Engineer: The target is a thiol-disulfide isomerase/thioredoxin from Amycolatopsis: MNWLRAAGALLAAALAIASSGCSAADAGTFQLVSPNGQTSIRYPPHERQTIPDLTGPSVTDPGSTLSVAGYAGRVVVLNVWGSWCPPCRTETHVLKRLSEAHPDVAVLGVNVRDDPDAAADFMRGFAVNYPSMFDESGRILLNLRGIPLSAVPVTLVVDKLQRVASVHLGAVLDADLEPVLRDVLAEPAHA

The starting design is an 89-residue minibinder: MNEEELLERIERLAELTDELGEDIELLQIAKEQMLEQFEKAENPAEARMHVELYSWPILDYAKDEGLDPDVIEEFEEVYDEVMDYLDSL

In silico complex, binder last:
Amino acid sequence: MNWLRAAGALLAAALAIASSGCSAADAGTFQLVSPNGQTSIRYPPHERQTIPDLTGPSVTDPGSTLSVAGYAGRVVVLNVWGSWCPPCRTETHVLKRLSEAHPDVAVLGVNVRDDPDAAADFMRGFAVNYPSMFDESGRILLNLRGIPLSAVPVTLVVDKLQRVASVHLGAVLDADLEPVLRDVLAEPAHA
Amino acid sequence: MNEEELLERIERLAELTDELGEDIELLQIAKEQMLEQFEKAENPAEARMHVELYSWPILDYAKDEGLDPDVIEEFEEVYDEVMDYLDSL
């Protein structure tokens, strides 16, 4: 047992004190709730939290601004990715198929902790057919509380009422998303 | 630098984040994640990754909002010392 365990003991005490001051009562943030440490979580409508207004410049058109709020009334598949992320490369085919198969669903990427040219090259090289926000520092992702930056790729399904219906940590397959999409697409666009 | 001095530097990053904005929720979230993930790290490379991942949004926010530049500068200096040490392991 080495330096890591000694460091952990001291930092754990400091973290416990800091967390007592952190009230999540304020609107405009999302807090991940992962019952039993699940990596694929679906929320019933009464447990869904409003997604914060995530906004950022487009990776492929830096002069334009994208936002999740811009898709109000539609189901959104929000995908957090990086060009440095090997699983993100293979999952891109799933998201492209989803975008083509469900024209009533918006697919929106959030590119995090990336070089802007590398991000743009990725989207061109894989012929990505949906837009992405650029989040060089990862600070947009911090509005999604409890989702560690190291968990990339991450996929959220946002319902028609701008609430998070599911969270998927790690690369997704068609089978992971289709059941939740079916359910949220059938839901009314009004409370 | 040694293990004890590393821990002091990590604690100093947390203190500097509080000096930037103890009541700024985004900064407190980044600080809490940095400390938690650093504690859970199983090797120096993993520790390095977590410190880097959470320090960037702190610095980006602090610079974008025009927070205290002297605190930002010290944060960068301490961050560089931590990264240099972890790279040496």

How does it sit?

Analyst: The structures here are modeled, so every effect on binding is a prediction, not a measurement. Binder helix 3 lays L53, Y54, W56 and P57 across target R113, S137, R139, L142, L149 and S150, while its D60 and D64 form salt bridges with target R139. Helix 2 meets target L142 and R145, and helix 1 lies against target W3 and A7.

Engineer: I'm thinking about E39A in binder helix 2, where the glutamate rests on target G8. Worth it?

Analyst: Probably not; binding is predicted to fall. No reliable bound arrangement emerges, so the start remains the working design. Alanine may be too short to reach the target here.

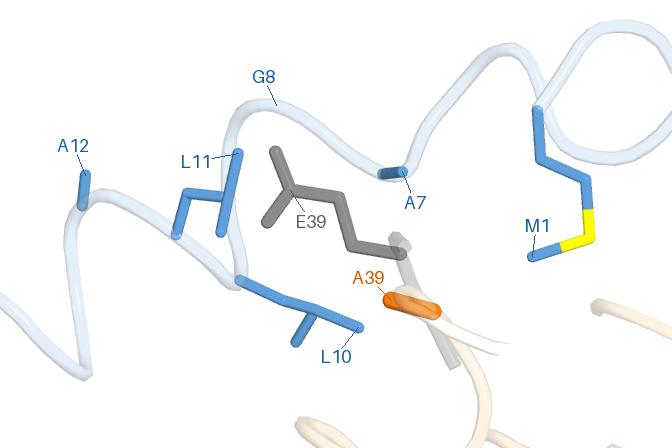
E39A near target G8 and L11, with the old side chain gray, the new one orange and target residues blue. Only one of the repeated predictions is pictured each time, with dashes for its possible hydrogen bonds; the description keeps to bonds found in a majority of the models.

Engineer: Binder E3, in helix 1, grazes target W3 and L4. Briefly: E3V and binding?

Analyst: No real effect predicted, so E3 stays. Valine finds no lasting contact, though binder M49 now meets target S150. The glutamate probably contributes little.

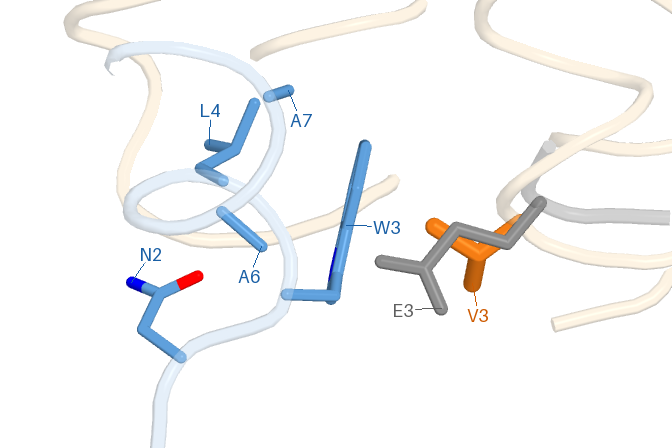
E3V beside target W3 and L4.

Engineer: Binder W56, in helix 3, lies against target S137. Hypothetically, would W56L make binding worse or better?

Analyst: Worse, by prediction, and it is dropped. The complex has no dependable pose to inspect, but leucine may lack the broad, flat face that an aromatic ring offers this loop.

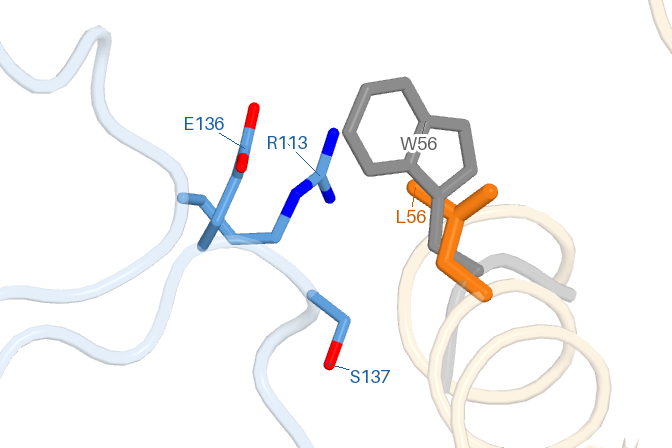
W56L with target R113, E136 and S137.

Engineer: In helix 2, binder E25 pairs with target R145 but sits near target D26. Does E25T weaken or strengthen binding?

Analyst: Neither; predicted binding is steady, and E25 stays. Threonine holds no stable contact, while binder E39 picks up target L11. Losing an attraction and a repulsion together may roughly cancel out.

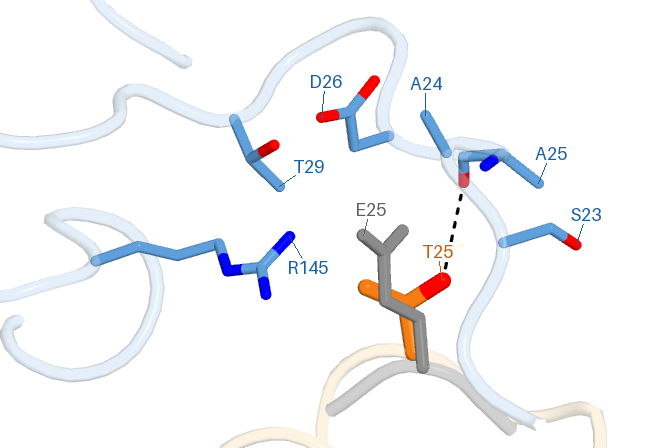
E25T near target D26 and R145.

Engineer: Binder D60, in helix 3, touches and hydrogen-bonds to target S137 and forms a salt bridge with R139. Is D60S worth it?

Analyst: Probably not; weaker binding is expected, so D60 remains. The binder's placement becomes uncertain. Serine can hydrogen-bond but has no charge to offer the arginine, which plausibly explains the loss.

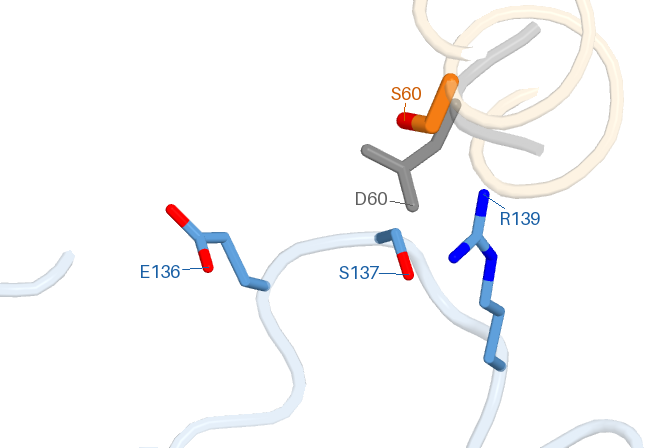
D60S with target E136, S137 and R139.

Engineer: On the same helix, L53 nestles among target R113, L149 and S150. Briefly: L53Y and binding?

Analyst: Impairs it, in the prediction, so leucine stays. No trustworthy pose results. A larger, rigid ring may not fit the space leucine fills.

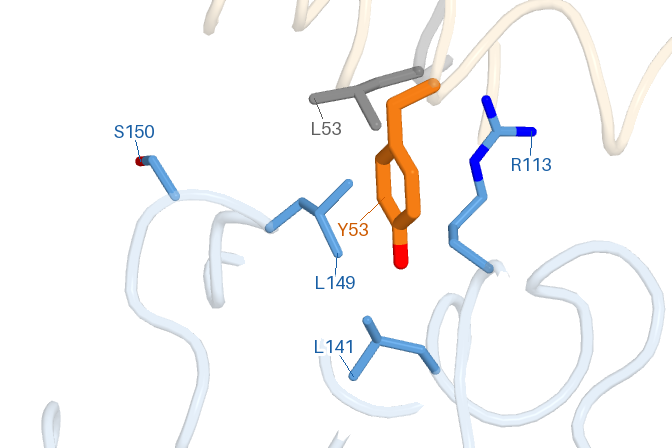
L53Y among target R113, L149 and S150.

Engineer: Its neighbor E52 only brushes target R113. Would E52F make the binder worse or better?

Analyst: Worse at binding, as modeled, and it is set aside. Without a convincing complex the cause is unclear, though trading a negative charge near arginine for a possibly exposed hydrophobic ring could be costly.

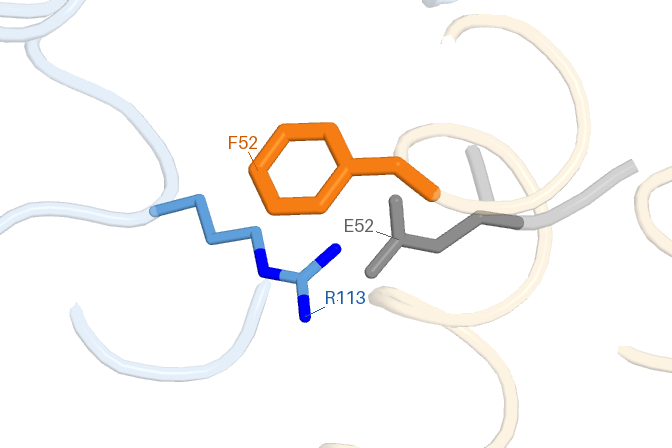
E52F beside target R113.

Engineer: Back to binder W56, resting on target S137. Does W56Y weaken or strengthen binding?

Analyst: Strengthens, by a large predicted margin, and it enters the working design. Tyrosine keeps target S137 and both leans on and hydrogen-bonds to E136. In helix 2, binder L35 gains target L15, and binder E39 gains target L11. Given leucine's result, the position seems to suit an aromatic ring, especially one with a hydroxyl that can reach the glutamate.

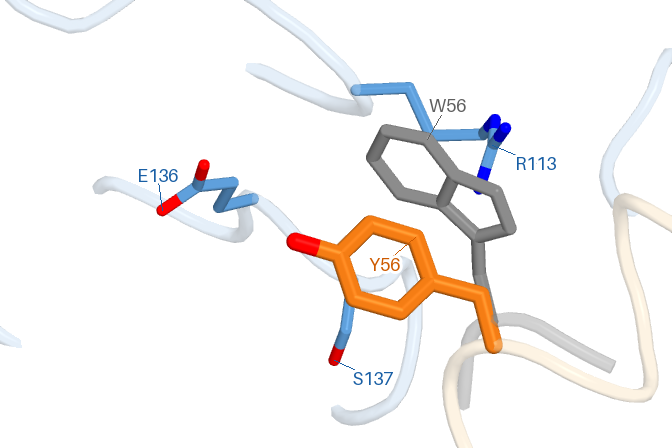
W56Y with target R113, E136 and S137.

Engineer: I'm thinking about P57V next door, where the starting proline contacts target R139 and L142. Worth it?

Analyst: Probably, yes. A gain in binding is predicted, and the mutation joins W56Y. Valine sits against target G138 and R139. Binder E3 reaches target A6 and binder Q37 meets target P148, although binder D60 nears the like-charged target E136. Valine restores the backbone hydrogen-bond donor that proline lacks, which may steady helix 3.

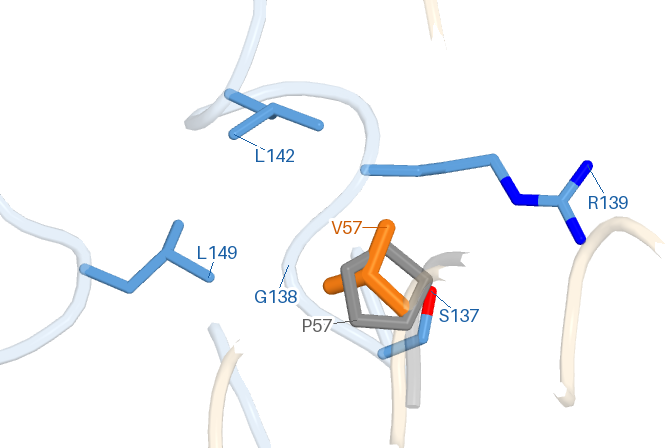
P57V near target G138, R139 and L142.

Engineer: In helix 1, binder L7 now touches target A7, L10 and L11. Briefly: L7W and binding?

Analyst: No appreciable effect expected; L7 stays. Tryptophan contacts target L4, A7 and L11. Binder F38 trades target L11 for L4, and binder E39 loses target L15. The bulk seems merely to rearrange the packing.

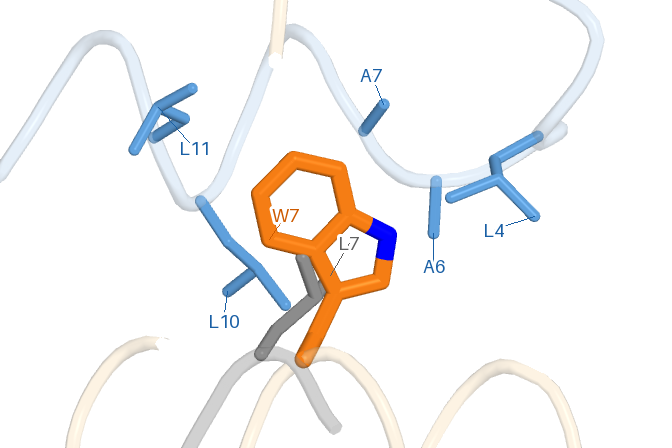
L7W among target L4, A7, L10 and L11.

Engineer: Binder Q33, in helix 2, skims target L142, R145, G146 and I147. Would Q33E make binding worse or better?

Analyst: Neither, by prediction, so it isn't kept. The glutamate hydrogen-bonds to the backbone of target G146, and binder E32 gains a salt bridge with target R145. The cost of pulling charges from water may offset those gains.

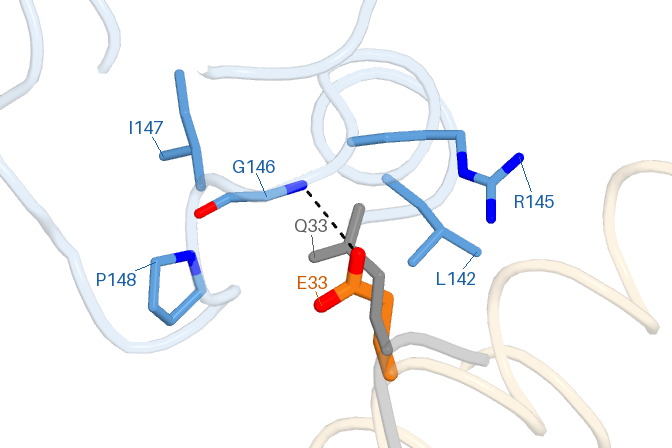
Q33E beside target R145, G146 and I147.

Engineer: Binder Y61, in helix 3, leans on target R139. Does Y61I weaken or strengthen binding?

Analyst: Strengthens, as computed, and this step is carried forward. Isoleucine only grazes target R139 and L142, but binder A30 and V57 now close onto L142. Binder E3 loses target A6, and binder E39 loses target L15. The benefit may be indirect, with the smaller side chain letting its neighbors settle.

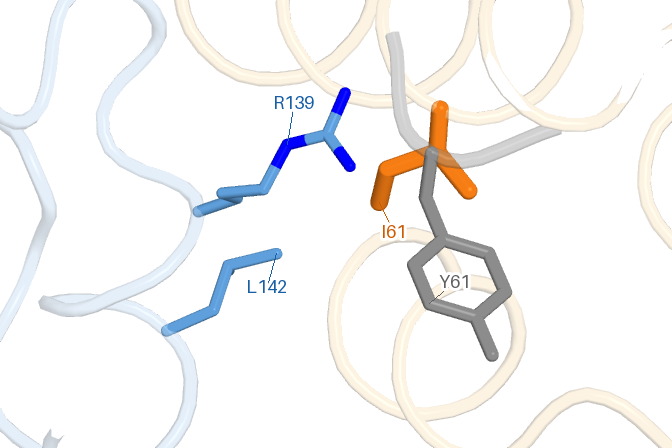
Y61I with target R139 and L142.

Engineer: Binder E11, in helix 1, hardly reaches target L10. Is E11A worth it?

Analyst: Not for binding; no change is expected, and E11 stays. Alanine has no persistent target contact, suggesting a peripheral position.

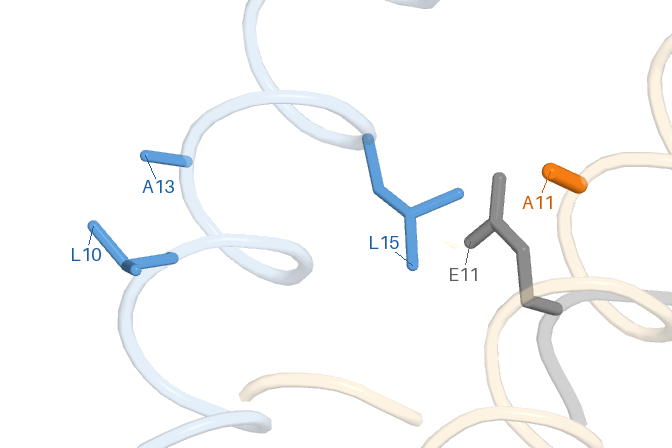
E11A near target L10, A13 and L15.

Engineer: Binder H50, in helix 3, lightly touches target S150. Briefly: H50N and binding?

Analyst: Essentially no predicted effect, so histidine remains. Asparagine makes the same faint contact, and probably neither contributes much.

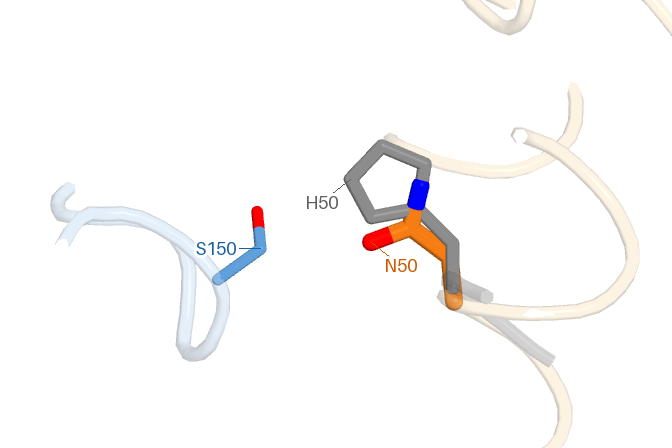
H50N beside target S150.

Engineer: Further along, binder D64 lies against target R139 in a salt bridge. Would D64E make binding worse or better?

Analyst: Neither, as modeled; D64 stays. Glutamate keeps the bridge but loses the packing. Binder D60 loses a backbone hydrogen bond to target R139, while binder E39 regains target L15. Either acid's length seems acceptable.

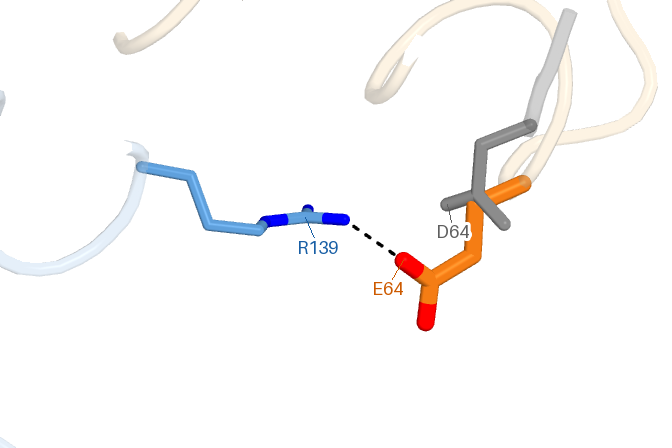
D64E beside target R139.

Engineer: Binder A47, early in helix 3, sits against target W3. Does A47V weaken or strengthen binding?

Analyst: Neither; predicted binding holds steady, and the working design is unchanged. Valine still meets target W3, but binder F38 loses target M1 and W3, and binder E3 loses its hydrogen bond to the backbone of target R5. Those contacts may carry little weight.

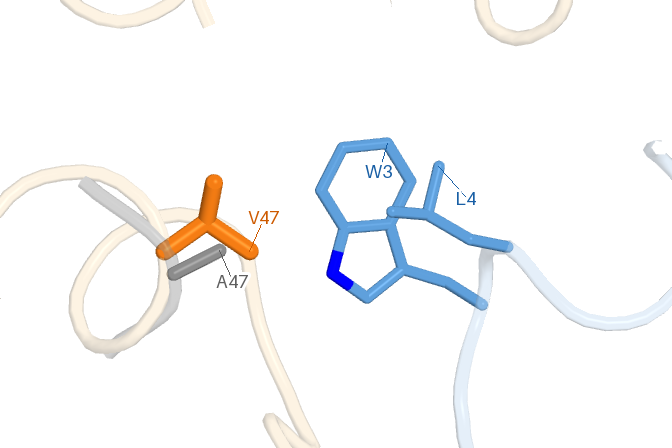
A47V with target W3 and L4.

Engineer: Which design comes out best?

Analyst: The one carrying W56Y, P57V and Y61I, with a confidently modeled interface and far better predicted binding than the start: MNEEELLERIERLAELTDELGEDIELLQIAKEQMLEQFEKAENPAEARMHVELYSYVILDIAKDEGLDPDVIEEFEEVYDEVMDYLDSL

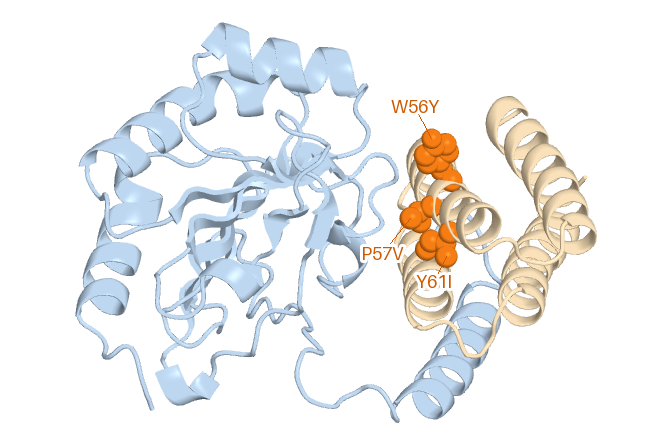
The final complex, with the target pale blue, the binder pale orange and the changed side chains as orange spheres.

Engineer: So what does this target want from a binder?

Analyst: The predictions favor a helix 3 fitted against target E136 through L142, plus L149 and S150. On the binder, that means leucine at 53, tyrosine at 56 to hydrogen-bond with target E136, valine over proline at 57, and isoleucine over tyrosine at 61. They favor aspartate at 60 facing target R139, accept either acid at 64, and prefer keeping the glutamates at 39 and 52. Binder Y54 contacts target L142 and L149, but its importance is untested.

They disfavor alanine at 39, aromatic replacements at 52 and 53, leucine at 56 and serine at 60. Extra bulk at 7 or 47, or an added charge at 33, brings no predicted gain.